# Shaping an antibody around an archaeal DNA-binding protein

A proline in a loop is the most distinctive residue of this site, its ring surrounded by phenylalanine, tyrosine and alanine side chains from the starting antibody. The target is an AbrB/MazE/SpoVT family DNA-binding domain-containing protein from a Nitrososphaerota archaeon. Every structure and outcome here is computed, with no binding experiment behind it.

Target sequence: MTNEVLLETTVLSRGERTTVPQRVKELLKLRSTPGKLTKLLWTQEGDEIVVTRGTPQSSFMKTLLSSDGTAAVPKHVREALKLKWTPDKAERILWIQKGNKIIVARYTEVESHILA

Starting antibody Fv: VH: QVQLQQSDAELVKPGASVKISCKASGYDFTDVEIHWVKQKPEQGLEWIGYIVMYDGFAKYNEKFKGKATLTADKSSSTAYMQLNSLTSEDSAVYFCKMGAFAYWGQGTTLTVSS VL: DIVMTQSQKFMSTSLGNRVSVTCKASQNIYNSLAWFQQKPGQSPKTLIYSADKRFSGVPDRFTGSGSGTDFTLTINNVQSEDLAEYFCQQYYPSPLTFGGGTKLEIK

The two are predicted to dock like this:
């Protein structure tokens, strides 16, 4: 799998939120601005969930990057990746650089080969 | 121009609760978070938490969990902080702030008299 | 929790001088640092965000510098209205934490 780099694994936390890795913020050039929160755009491209920055389109899902570095994971993304938050289990999210794109995926034992 | 107007000073008895408001004007309030900060006269500033106006998600400094409750009313562009089980240690000036660092409210002085 | 240290609690200077207020973070906070000014009996006012960006309406004699753990607020051509207390604040990660403040007096 050339051009794919695991950047970080994060967890789905209370409130259906996850930490956005610092490296993802750097690669997407997400910057703090006065008064307004930065938008994260989520879209599905085939079987992949892509996170990007830019102008929203009708198929894009928007969440806000909070000042603590977390963002809500959109319902459609949670459904597509089969992510659930429960008090007893923290589902994990892989953040992958694939060429010019940032991809998110659910951590499974099948995905563990990327971590090694 | 952005303005954050906080509710008036409060004088309350120990054990009571108080709810401080922070109303925003001159801005699209849905894409912001409102932070709350405590300042005592001879002590530093303490961050209490924030609320995201868009979806009502609140995050708290662990020190203030159980003490503070953050809520928001998008229709009136108003954020609220409720402080419970007040003691003299809660006497302070409380600020709301737009985002992590931007515009500050004028402050609300809370005095808890024994 | 990240400890923000302002080792200079009190500074004194003269009109027109240049002063530097320092702030040190206990761990890397990248550029997630703000500076604010508070005059007695007033709310804080934001001077600098992202370590080196001036907030709207802030005179260009205020400059911020640094990254990682060591940060500086520089006030050039100090004026009488700069008599205030200056605080740094980090905003990555939570909880947000403040420096202890530096009081600037003008002789």
């Amino acid at each position: 799998m050339t051009n794919e780099v695991l950047l970080e694994t994060t967890v789905l936390s209370r409130g259906e939120r996850t930490t956005v890795p610092q490296r993802v913020k750097e690669l997407l050039k997400l910057r703090s601005t006065p008064g307004k929160l930065t938008k994260l755009l989520w879209t599905q491209e085939g079987d992949e969930i892509v996170v990007t920055r830019g102008t929203p389109q009708s198929s894009f899902m928007k969440t806000l990057l909070s000042s603590d570095g977390t963002a809500a994971v959109p319902k459609h993304v949670r459904e597509a990746l089969k992510l659930k938050w429960t008090p007893d289990k923290a589902e994990r999210i892989l953040w992958i650089q694939k060429g010019n794109k940032i991809i998110v995926a659910r951590y499974t034992e099948v995905e563990s080969h990327i971590l090694a | 121009q952005v303005q954050l107007q906080q509710s008036d000073a409060e004088l309350v008895k120990p054990g009571a609760s108080v709810k401080i408001s922070c109303k925003a004007s001159g801005y699209d309030f849905t894409d912001v978070e409102i932070h709350w900060v405590k300042q005592k006269p001879e002590q530093g500033l303490e961050w209490i938490g924030y609320i995201v106006m868009y979806d009502g998600f609140a995050k708290y400094n662990e020190k203030f969990k159980g003490k503070a409750t953050l809520t928001a009313d998008k229709s009136s562009s108003t954020a609220y902080m409720q402080l419970n089980s007040l003691t003299s240690e809660d006497s302070a000036v409380y600020f709301c702030k737009m985002g992590a660092f931007a515009y500050w409210g004028q402050g609300t002085t809370l005095t808890v008299s024994s | 929790d990240i400890v923000m240290t302002q080792s200079q609690k009190f500074m004194s200077t003269s009109l027109g001088n240049r002063v530097s207020v320092t702030c040190k973070a206990s761990q890397n906070i990248y550029n997630s640092l703000a500076w604010f000014q508070q005059k007695p009996g007033q709310s804080p006012k934001t001077l600098i965000y992202s370590a080196d960006k001036r907030f709207s309406g802030v005179p260009d004699r205020f400059t911020g510098s640094g990254s990682g753990t060591d940060f500086t607020l520089t006030i050039n051509n100090v004026q009488s209205e700069d008599l205030a207390e200056y605080f740094c604040q980090q905003y990555y990660p939570s909880p947000l934490t403040f420096g202890g403040g530096t009081k600037l007096e003008i002789k």

HC and LC mark the antibody's heavy and light chains, each numbered sequentially; residues without either label belong to the target. Each mutant is made from and compared with the incumbent, the best design so far.

## 1. HC position 32

In CDR-H1, HC Val32 only grazes Gly35 and Leu37. What does methionine in place of HC Val32 do?

Prediction: The replacement is expected to be harmless, and the incumbent stays. Methionine makes the same faint contacts, so its extra length apparently finds nothing to grip.

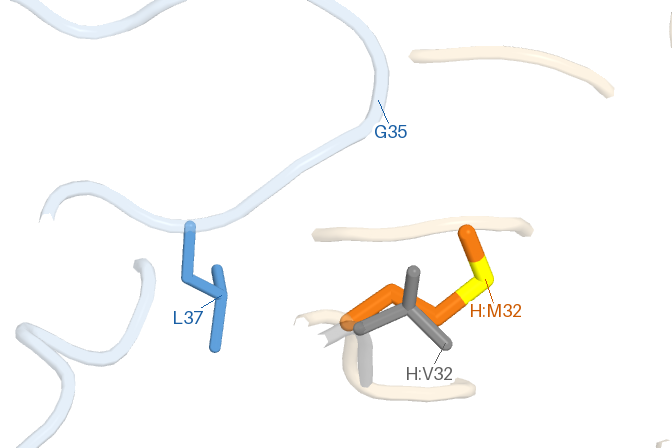
Methionine in place of HC Val32 near Gly35 and Leu37, with the old side chain gray, the new one orange and target residues blue. Dashes in these pictures mark polar contacts in a single prediction; some don't hold up in repeat predictions, and the text doesn't count them.

## 2. HC position 27

HC Tyr27, also in CDR-H1, rests against Lys36. How does isoleucine in place of HC Tyr27 fare?

Prediction: It is expected to help, and this mutant becomes the incumbent. Isoleucine still lies against Lys36. A compact aliphatic group may suit the lysine's hydrocarbon stem, though the contacts alone do not explain the gain.

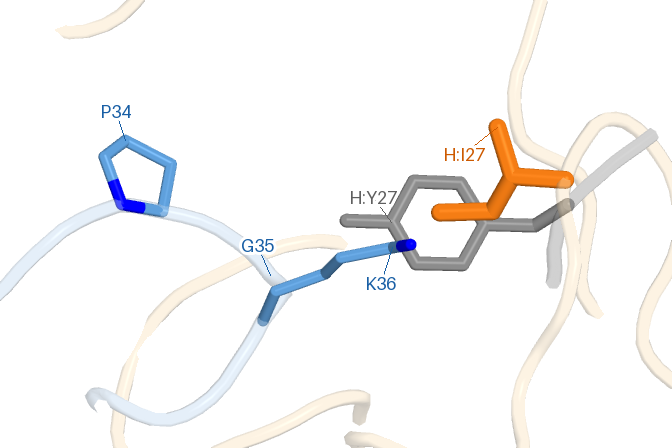
Isoleucine in place of HC Tyr27, with Pro34, Gly35 and Lys36.

## 3. HC position 101

HC Phe101 in CDR-H3 covers the loop residues Ser32, Thr33 and Pro34. What follows from leucine in place of HC Phe101?

Prediction: Modelled binding diminishes sharply, so phenylalanine stays. Leucine only brushes Pro34 and leaves the other two. Being hydrophobic seems insufficient here, perhaps because a flat ring lies better along the loop.

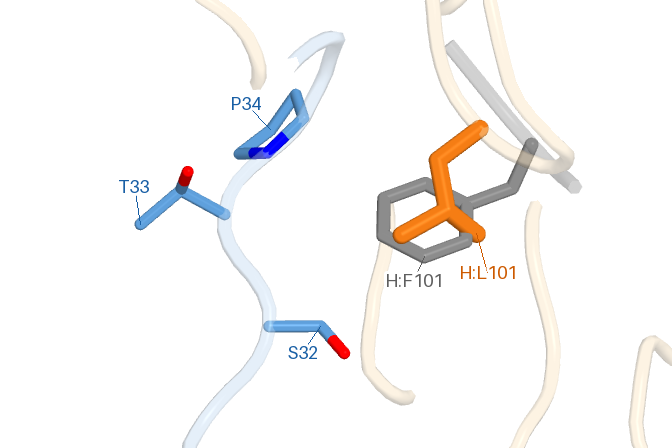
Leucine in place of HC Phe101, with Ser32, Thr33 and Pro34.

## 4. HC position 32

In the incumbent, HC Val32 leans on Lys36. What happens with isoleucine in place of HC Val32?

Prediction: Expected binding is about the same, and valine remains. Isoleucine trades the Lys36 contact for a light touch on Gly35 and Leu37, suggesting that little depends on this side chain's packing.

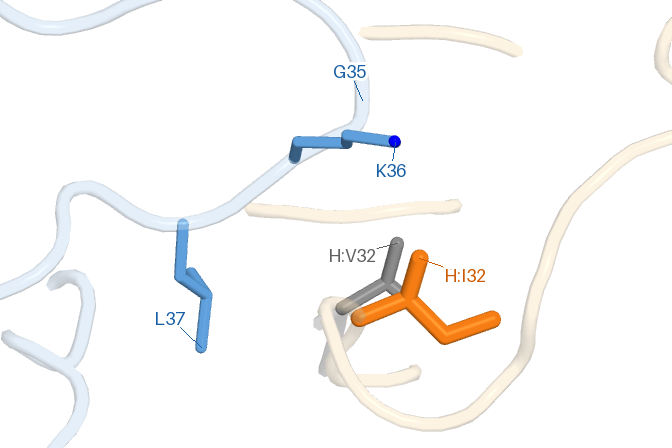
Isoleucine in place of HC Val32, with Gly35, Lys36 and Leu37.

## 5. HC position 52

HC Val52 in CDR-H2 scarcely reaches Leu64 and Ser66. What is the effect of glutamine in place of HC Val52?

Prediction: The change is predicted to be harmless, but it is not carried forward. Glutamine forms a hydrogen bond with Arg17, which may merely repay the cost of taking both polar groups away from water.

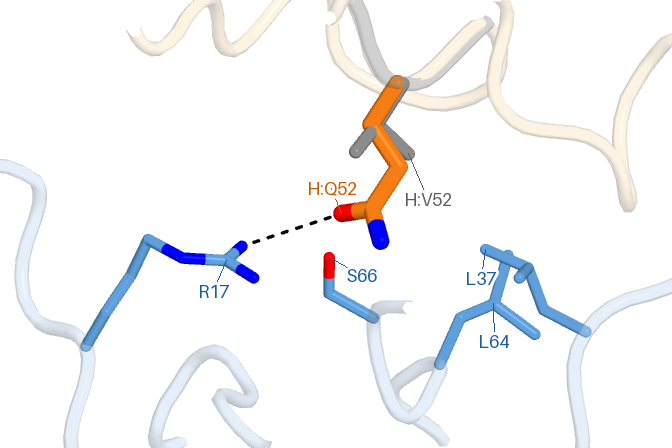
Glutamine in place of HC Val52, with Arg17, Leu37, Leu64 and Ser66.

## 6. HC position 59

HC Lys59 in CDR-H2 forms a salt bridge with Asp68. How does arginine in place of HC Lys59 compare?

Prediction: It is expected neither to help nor to hurt, so lysine stays. Arginine keeps the bridge but comes close to the similarly charged Arg17, which could cancel any benefit.

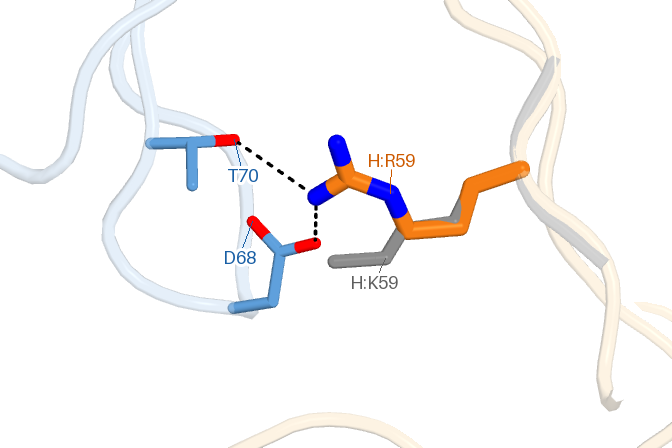
Arginine in place of HC Lys59, with Asp68 and Thr70.

## 7. HC position 101

HC Phe101 spans Ser32, Thr33 and Pro34. What comes of tyrosine in place of HC Phe101?

Prediction: The replacement is predicted to be harmful and is dropped. Tyrosine holds only Pro34. Elsewhere, HC Ile27 leaves Lys36 and HC Glu33 loses its hydrogen bond to Ser66, while HC Asp28 gains a backbone hydrogen bond with Lys36 and HC Lys59 settles against Asp68. The added hydroxyl may displace the ring and shift the interface.

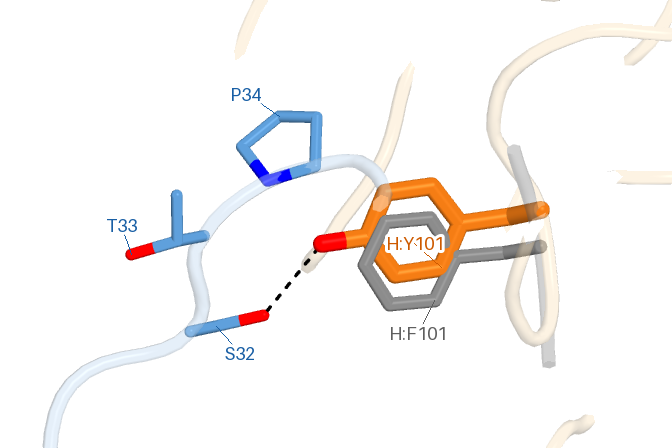
Tyrosine in place of HC Phe101, with Ser32, Thr33 and Pro34.

## 8. HC position 54

HC Tyr54 in CDR-H2 sits against Leu64, a strand residue. What does valine in place of HC Tyr54 do?

Prediction: Valine is predicted to boost binding and joins HC Ile27 in the new incumbent. It makes only slight contact with Leu64, but HC Ala58 gains a backbone hydrogen bond with Arg14. Removing the bulky ring may let CDR-H2 settle more favorably.

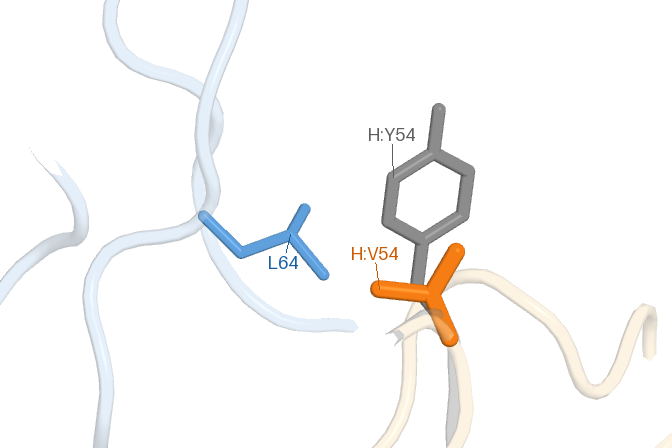
Valine in place of HC Tyr54, with Leu64.

## 9. HC position 101

HC Phe101 still lies along Ser32, Thr33 and Pro34. How does serine in place of HC Phe101 fare?

Prediction: It is expected to hurt, and the incumbent stands. Serine just skims Pro34 and is probably too small to cover the loop. The contacts do not explain why leucine's penalty is larger.

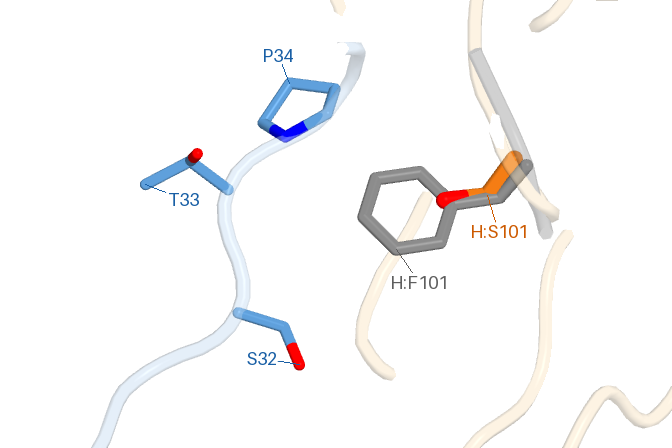
Serine in place of HC Phe101, with Ser32, Thr33 and Pro34.

## 10. LC position 94

LC Ser94 in CDR-L3 makes a hydrogen bond to Asp68. What changes with alanine in place of LC Ser94?

Prediction: Computed binding hardly moves, and serine is retained. Alanine rests against Asp68 without the hydrogen bond. That bond seems dispensable, perhaps because the aspartate has other polar partners.

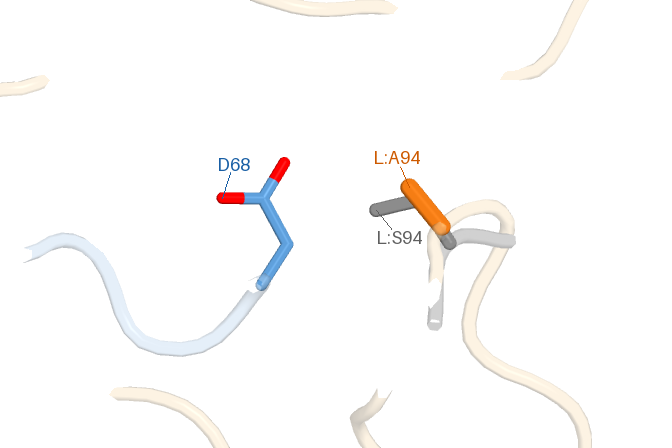
Alanine in place of LC Ser94, with Asp68.

## 11. HC position 101

HC Phe101 contacts Ser32, Thr33 and Pro34 in an incumbent that now carries HC Val54. What does tyrosine in place of HC Phe101 do in this setting?

Prediction: Again it is predicted to diminish binding and is discarded. Tyrosine reaches Ser32 and Pro34 but misses Thr33, and HC Val32 loses touch with Lys36. Every replacement tried here gives up Thr33, suggesting that covering the whole stretch matters.

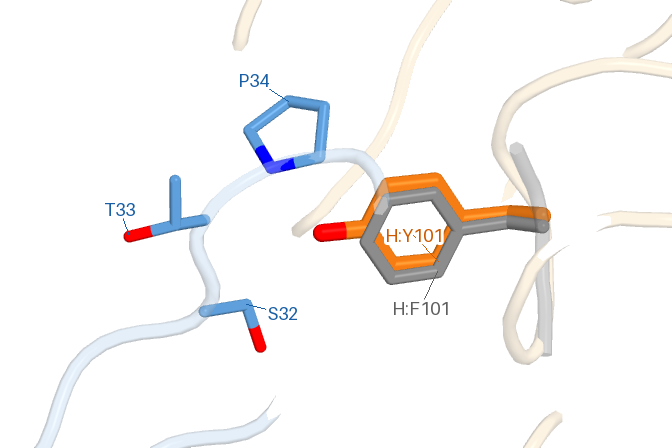
Tyrosine in place of HC Phe101 in the HC Val54 background, with Ser32, Thr33 and Pro34.

## 12. HC position 54

HC Val54 lightly touches Leu64. What follows from glycine in place of HC Val54?

Prediction: This mutant is expected to bind less well, so valine stays. Glycine has no lasting target contact, and HC Phe57 comes away from Gly15. Tyrosine may be too bulky here and glycine too flexible, with valine a useful middle ground.

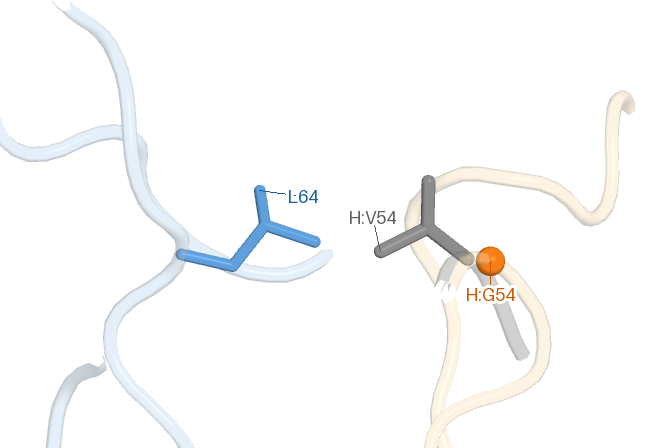
Glycine in place of HC Val54, with Leu64.

## 13. LC position 32

LC Ser32 in CDR-L1 has no persistent contact with the target. What is the effect of tryptophan in place of LC Ser32?

Prediction: The replacement is predicted to be helpful and enters the incumbent. Tryptophan reaches a target helix, hydrogen-bonding to Gln22 and lying against Lys25. Elsewhere, HC Tyr50 gains a hydrogen bond to Thr70, HC Ala100 forms a backbone hydrogen bond with Ser67, and LC Ser94 nestles against Asp68. The indole probably fills a gap, offering both a broad face and a hydrogen bond donor.

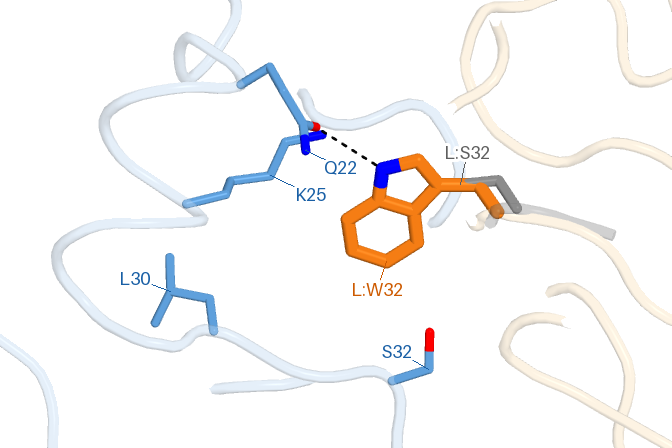
Tryptophan in place of LC Ser32, with the target's Gln22, Lys25, Leu30 and Ser32.

## 14. HC position 50

HC Tyr50 in CDR-H2 lies against Ser66 and Asp68 and hydrogen-bonds to Asp68 and Thr70. How does glutamine in place of HC Tyr50 compare?

Prediction: It is expected to hurt badly, and tyrosine is kept. Glutamine only grazes Ser66 and Asp68, both hydrogen bonds vanish, and HC Asp31 loses its salt bridge with Lys62. Polarity alone apparently cannot substitute for a rigid ring that packs while positioning a hydroxyl.

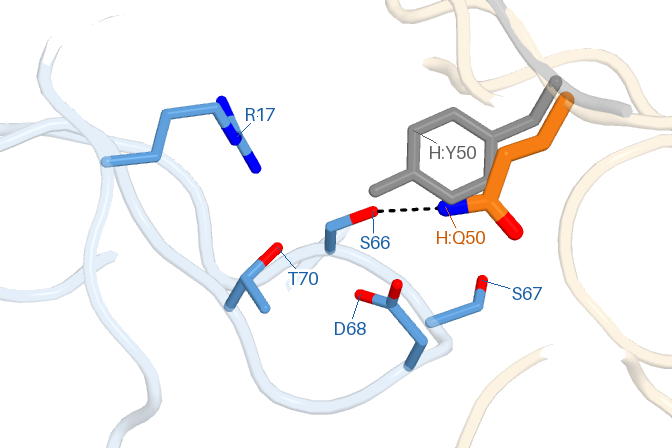
Glutamine in place of HC Tyr50, with Arg17, Ser66, Ser67, Asp68 and Thr70.

## 15. HC position 32

HC Val32 rests on Lys36 in the incumbent carrying LC Trp32. What happens here with isoleucine in place of HC Val32?

Prediction: The replacement is again predicted to be harmless, and the incumbent is unchanged. Isoleucine only brushes Gly35 and Leu37. HC Asp28 loses its salt bridge with Lys36, while HC Asp31 loses its bridge with Lys62 and its contact with Leu64. The contacts do not explain why these losses cost so little.

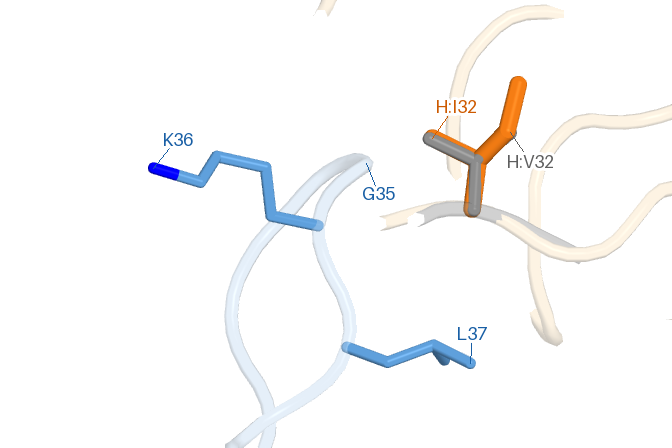
Isoleucine in place of HC Val32 in the LC Trp32 background, with Gly35, Lys36 and Leu37.

## What does this target want from a binder?

The best design combines HC Ile27, HC Val54 and LC Trp32. It is predicted to bind far better than the starting antibody, with a confidently modelled interface.

Final sequence: VH: QVQLQQSDAELVKPGASVKISCKASGIDFTDVEIHWVKQKPEQGLEWIGYIVMVDGFAKYNEKFKGKATLTADKSSSTAYMQLNSLTSEDSAVYFCKMGAFAYWGQGTTLTVSS VL: DIVMTQSQKFMSTSLGNRVSVTCKASQNIYNWLAWFQQKPGQSPKTLIYSADKRFSGVPDRFTGSGSGTDFTLTINNVQSEDLAEYFCQQYYPSPLTFGGGTKLEIK

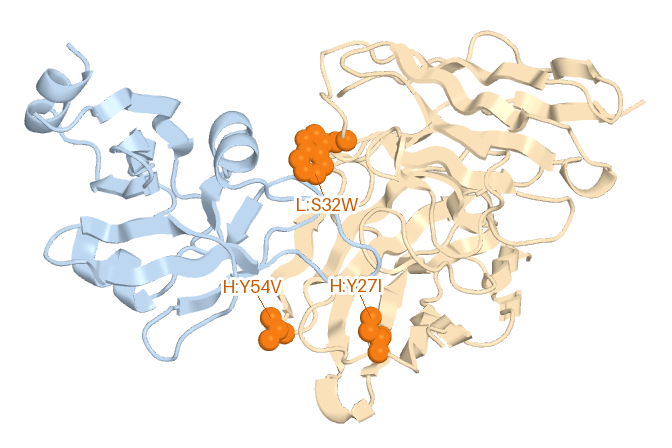
The final complex, with the target pale blue, the binder pale orange and the side chains that differ from the start as orange spheres.

The predictions favor an interface carried by aromatic residues: phenylalanine at HC 101 across Ser32, Thr33 and Pro34, tyrosine at HC 50 pairing with Asp68 and Thr70, and tryptophan at LC 32 reaching Gln22 and Lys25. Beside Lys36 and Leu64, they prefer branched aliphatic residues to tyrosine, namely isoleucine at HC 27 and valine at HC 54.

A polar network supports these positions in the model. HC Glu33 hydrogen-bonds to Ser66 and Ser67, HC His35 also engages Ser67, and HC Asp28 and HC Asp31 pair with target lysines, though none of these four is tested by replacement. Either lysine or arginine at HC 59 can meet Asp68, and HC 32, HC 52 and LC 94 tolerate the alternatives tried without gain.

The predictions argue against leucine, serine or even tyrosine at HC 101, glutamine at HC 50, and glycine at HC 54.